Scientist: The target is the DNA mismatch repair protein MutT from Microbacteriaceae: MAPTPGLRRTSRILLVDPSGAALLFLTASPDTTRFARWITPGGGVDPGESHEQAAIRELFEETGLVVESVGEPVWSLDFEVTWDAADHDRGHAEYFLLRCERFEPVSTNWTDDEHVDVTAHGWFTADELLATGQPFEPYDLPRLLRSISAS

The starting nanobody is: EVQLVESGGGLVQPGGSLRLSCAASRFTISDAQLYWVRQAPGKGLEWVSEIYLYNGNTKYPDSVKGRFTISRDNAKNTLYLQMNSLRPEDTAVYYCAAVGYEELGIGSFYEKSYRGQGTLVTVSS

Colleague: All structures and binding outcomes here are computed predictions, not measurements.

Scientist: Numbering each chain sequentially, binder L104 in CDR3 grazes target D78. What does L104E do?

Colleague: It ranks lower than the start, with no reliable pose. The added carboxylate may repel D78.

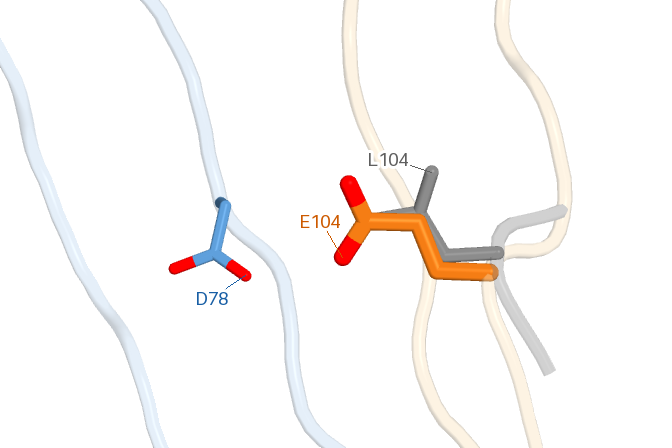
L104E beside target D78, with old side chains gray, new ones orange and target residues blue. Each close-up shows one of several predicted models, with close polar atoms joined by dashes; some don't hold up in repeat predictions, and the text doesn't count them.

Scientist: What about G107Y/S108I/E111R/S113L? G107 pairs backbones with target S76, which S108 brushes. E111 pairs with target D78 and E80 and rests against L77 and F79, while S113's backbone bonds to target T82.

Colleague: A predicted loss, with uncertain placement. The strand pairing may suffer, but no single replacement can be blamed.

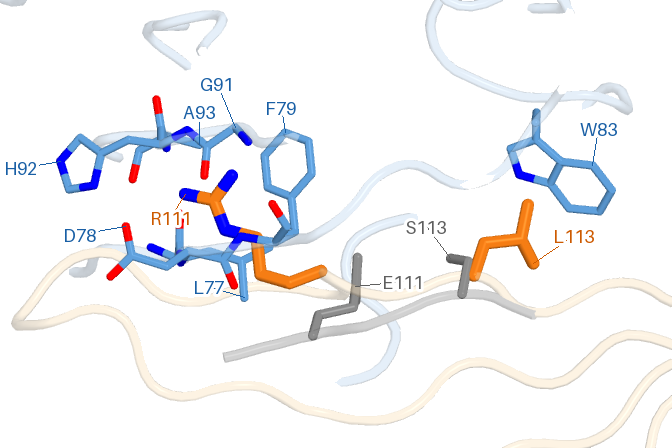
E111R/S113L overlaid on the earlier pose, near target L77, F79 and W83.

Scientist: And Y54W, in CDR2? The tyrosine lies against target Y139 and R143.

Colleague: It is predicted to impair binding. No clear pose emerges; perhaps the larger ring fits poorly.

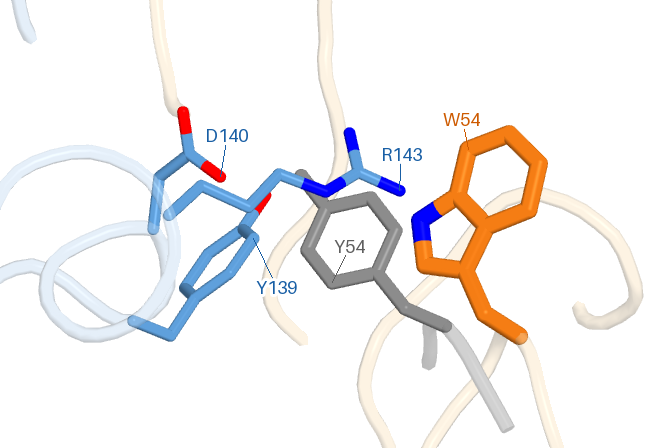
Y54W overlaid on the earlier pose, near target Y139, D140 and R143.

Scientist: How does A32Y/Q33N/L104G/F109Y fare? A32 has no steady contact, Q33 touches target Y139, and L104 skims D78. F109 meets target W75 and pairs with S76 and D78.

Colleague: It ranks lower. Without a dependable pose, contacts cannot identify the cause.

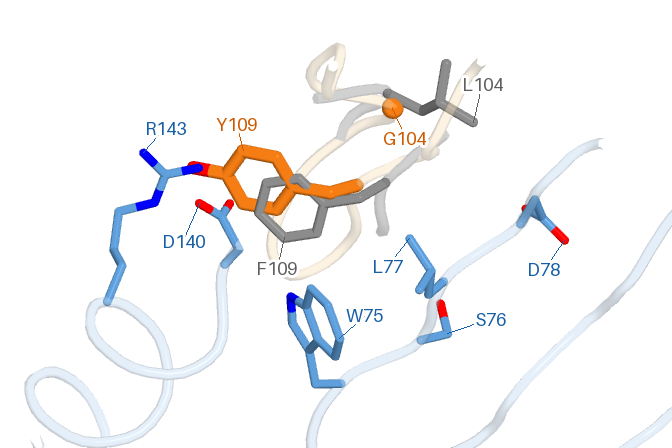
F109Y/L104G near target W75, S76, D78 and R143.

Scientist: What about E111R alone, where glutamate lies across target L77 and F79?

Colleague: A predicted loss, and the pose is unresolved. Arginine retains the backbone groups needed for pairing, so its length or reversed charge is the likelier problem.

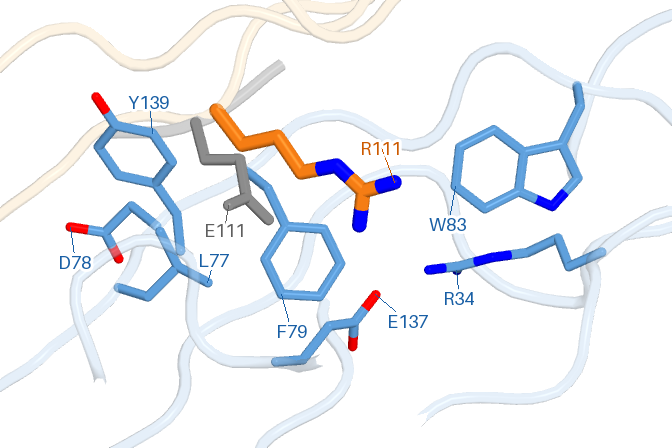
E111R near target R34, L77 and F79.

Scientist: And Y52H/Y54F/G107V/E111G? Y52 touches target L130 and F136, Y54 meets Y139 and R143, and G107 and E111 pair with the target strand.

Colleague: This ranks below the start, without a settled pose. Altered aromatic packing or a looser CDR3 could each contribute.

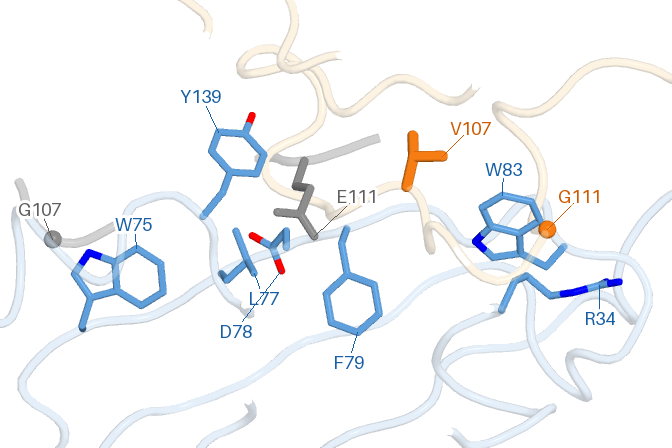
E111G/G107V overlaid on the earlier pose, near target W75, L77 and F79.

Scientist: What does G107S do alone, at the backbone bond to target S76?

Colleague: It is predicted to impair binding, so the start remains the incumbent. Placement is uncertain, but since even serine costs something, the loop may need glycine's small size or unusual backbone angles.

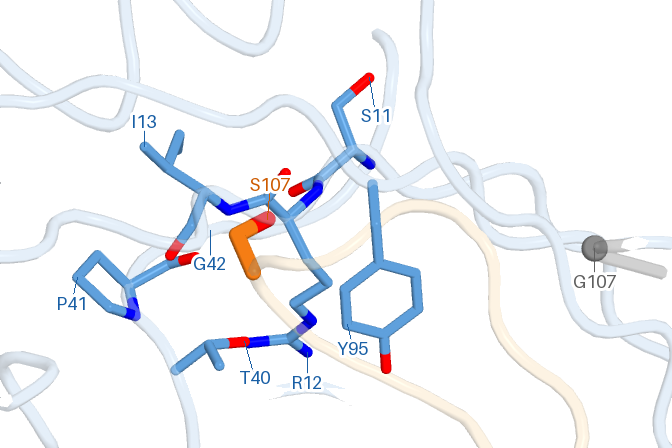
G107S overlaid on the earlier pose, with target R12, I13 and T40.

Scientist: How about Q33H/S108R/F109Y/Y110R? Q33 touches target Y139, S108 brushes S76, F109 meets W75, and Y110 lies against D78 and hydrogen-bonds to E80.

Colleague: A predicted gain, making this the incumbent. H33 keeps target Y139, and R108 still brushes S76. Y109 retains its packing and pairing and adds a hydrogen bond to target R143, whereas R110 only grazes L77 and D78. Binder Y101 gains a bond to the backbone of target Y139, though some packing against target F35 and Y139 disappears. The new hydroxyl at 109 may help, but its effect isn't isolated.

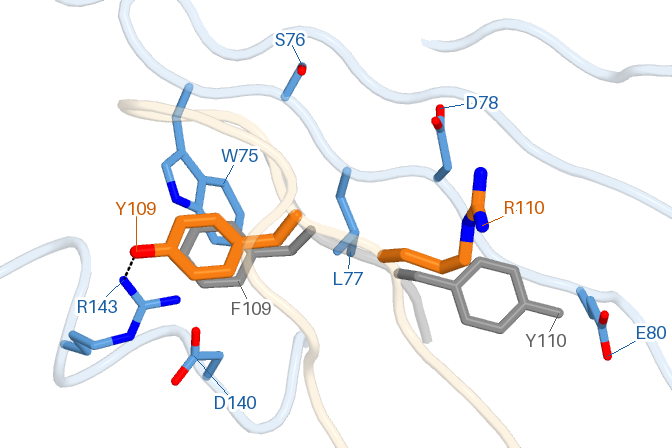
F109Y/Y110R near target W75, D78, E80 and R143.

Scientist: Binder D31 has no steady target contact. What happens with D31E?

Colleague: The ranking is essentially unchanged, and the incumbent stays. Glutamate keeps the charge and likewise finds no partner, which probably explains it.

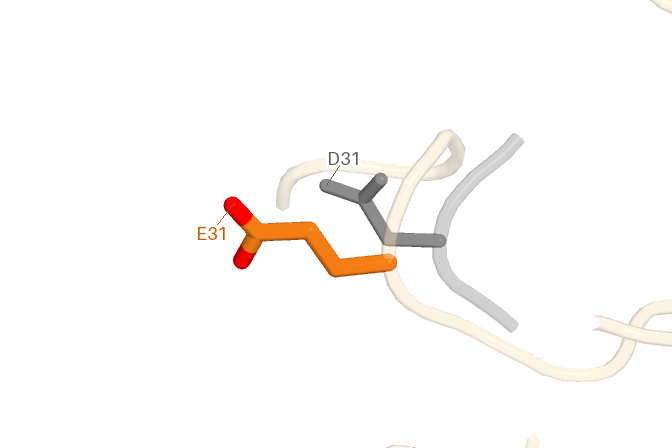
D31E, with no target residue near enough to show.

Scientist: And L53P? In the incumbent, this leucine just reaches target Y139.

Colleague: It ranks lower and lacks a reliable pose. With so little contact to lose, proline probably distorts the CDR2 backbone.

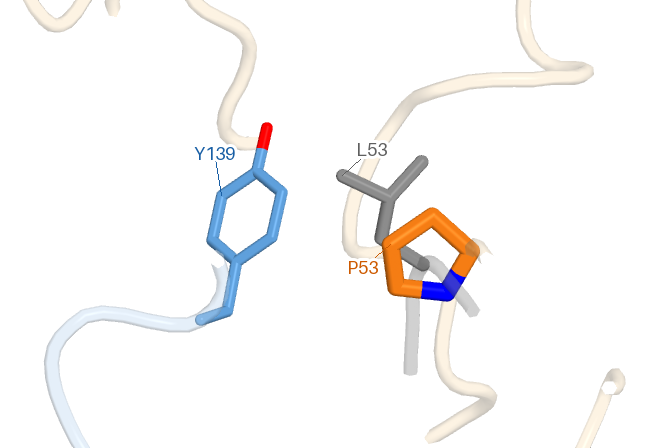
L53P beside target Y139.

Scientist: What of L53P/Y109F/R110S/E111Y? L53 and R110 touch the target lightly. Y109 engages target W75 and R143, E111 covers L77 and F79, and both pair with the strand.

Colleague: A large predicted loss, with no clear placement. Proline was already unfavorable alone, and the CDR3 replacements, which remove the hydroxyl at 109, may compound that.

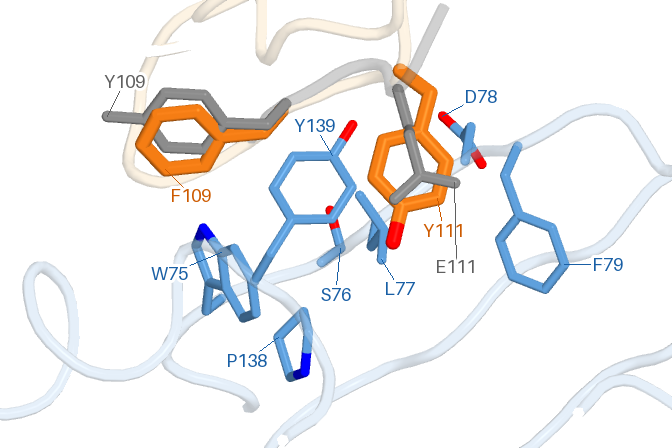
Y109F/E111Y near target W75, L77 and F79.

Scientist: And N55V/Y109F/R110Y/K112N? N55 bonds to the backbone of target L130 and Y109 to R143, while R110 skims L77 and D78, and K112 skims E80.

Colleague: The variant ranks lower, its pose uncertain. Valine and phenylalanine side chains cannot hydrogen-bond, which may matter, though the effects can't be separated.

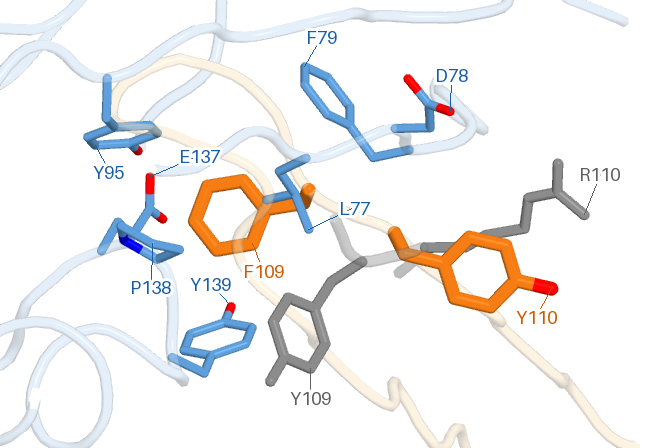
Y109F/R110Y overlaid on the earlier pose, near target L77, D78 and F79.

Scientist: What about R110H, where arginine only grazes target L77 and D78?

Colleague: It is predicted to improve binding and becomes the incumbent. H110 settles against target D78 and E80 and hydrogen-bonds to E80, as the original tyrosine did. A polar ring may fit this acidic patch better than a long, flexible cation. Elsewhere, binder Y35 gains packing against target W83 and Y139, plus a hydrogen bond to W83.

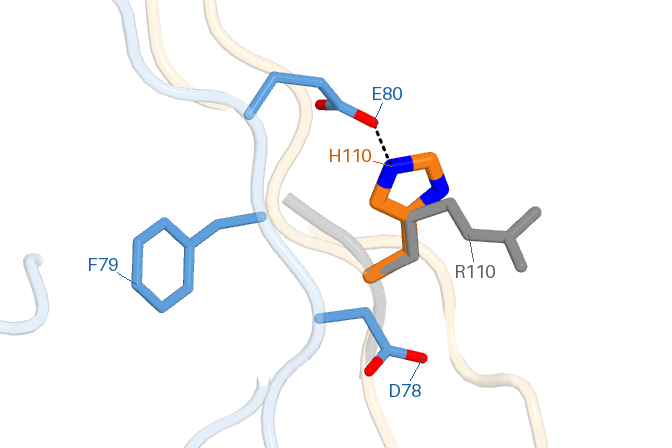
R110H beside target D78, F79 and E80.

Scientist: How does Y54R/N55F/V99L/G107Y do? Y54 now bonds to target D140 and touches R143, N55 brushes L130, V99 meets Y139, and G107 pairs with S76.

Colleague: It ranks far lower, with no trustworthy pose. Positions 54 and 107 each resisted a single replacement earlier, so both are suspects.

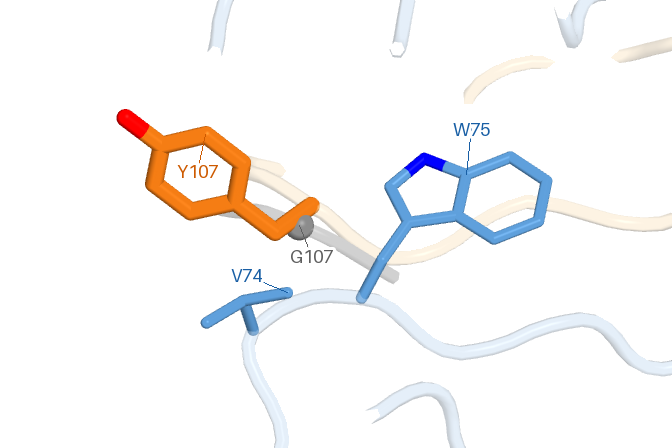
G107Y near target V74 and W75.

Scientist: And Y35F? This binder tyrosine contacts target W83 and Y139 and hydrogen-bonds to W83.

Colleague: The predicted loss is large. The ring keeps Y139 but loses W83. Binder Y95 also loses target W83, K59 its bond to the T132 backbone, and R115 its packing against T82. The hydroxyl seems to steady a wider network.

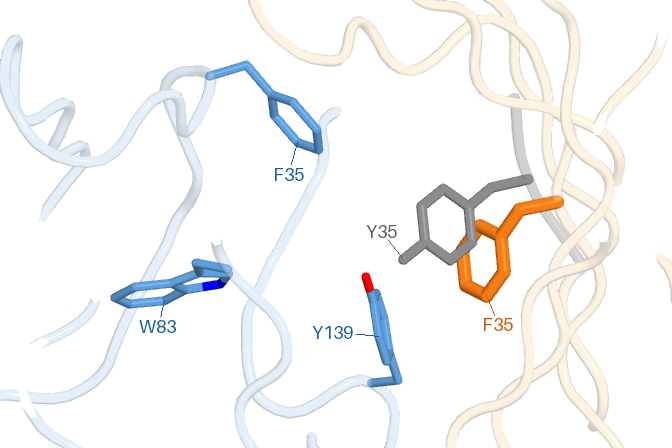
Binder Y35F among target F35, W83 and Y139.

Scientist: What about A32Y alone? That CDR1 alanine has no lasting target contact.

Colleague: It ranks higher and is kept. Y32 makes no steady contact either, while binder Y101 gains target P138 and H110 loses its packing against D78. The contacts don't clearly explain the gain; the tyrosine may support neighboring loops. Its earlier appearance in a losing combination shows how grouped replacements can hide a useful one.

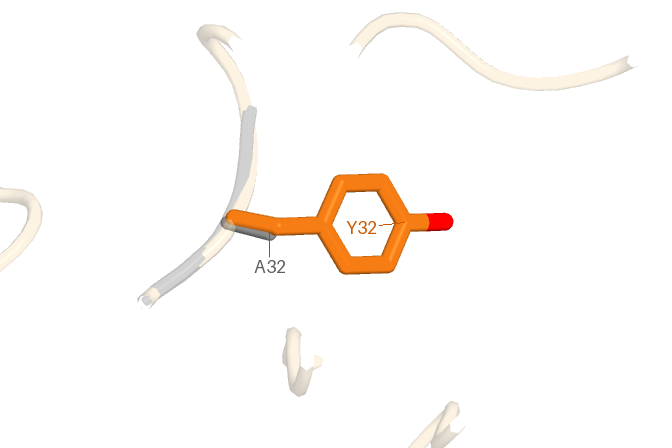
A32Y, with no target residue near enough to show.

Scientist: Which design is best overall?

Colleague: The one carrying A32Y/Q33H/S108R/F109Y/Y110H, which ranks far above the start, with moderate confidence in its predicted interface: EVQLVESGGGLVQPGGSLRLSCAASRFTISDYHLYWVRQAPGKGLEWVSEIYLYNGNTKYPDSVKGRFTISRDNAKNTLYLQMNSLRPEDTAVYYCAAVGYEELGIGRYHEKSYRGQGTLVTVSS

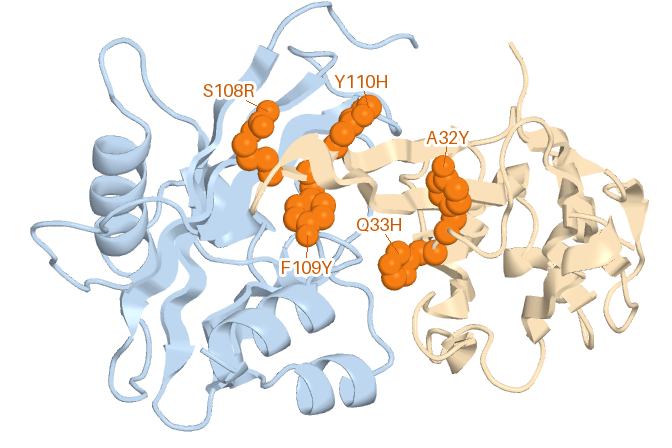
The final complex, with the target pale blue, the binder pale orange and changed side chains as orange spheres.

Scientist: So what does this target want from a binder?

Colleague: The predictions favor a CDR3 that pairs backbones with target S76 and D78. That goes with glycine at 107, an aromatic ring at 109 against target W75, histidine at 110 bonding to E80, and glutamate at 111 across L77 and F79.

They also favor polar rings around target Y139, D140 and R143, supplied by binder H33, Y54 and Y101, with Y52 against target L130 and F136. Binder Y35 needs its hydroxyl beside target W83. Hydrophobic framework residues V37, L45 and W47 cover target F35, binder R115 forms a salt bridge with target D84, and tyrosine at 32 appears to help indirectly.

The replacements to avoid, each predicted to impair binding alone, are Y35F most strongly, along with L53P, Y54W, L104E, G107S and E111R.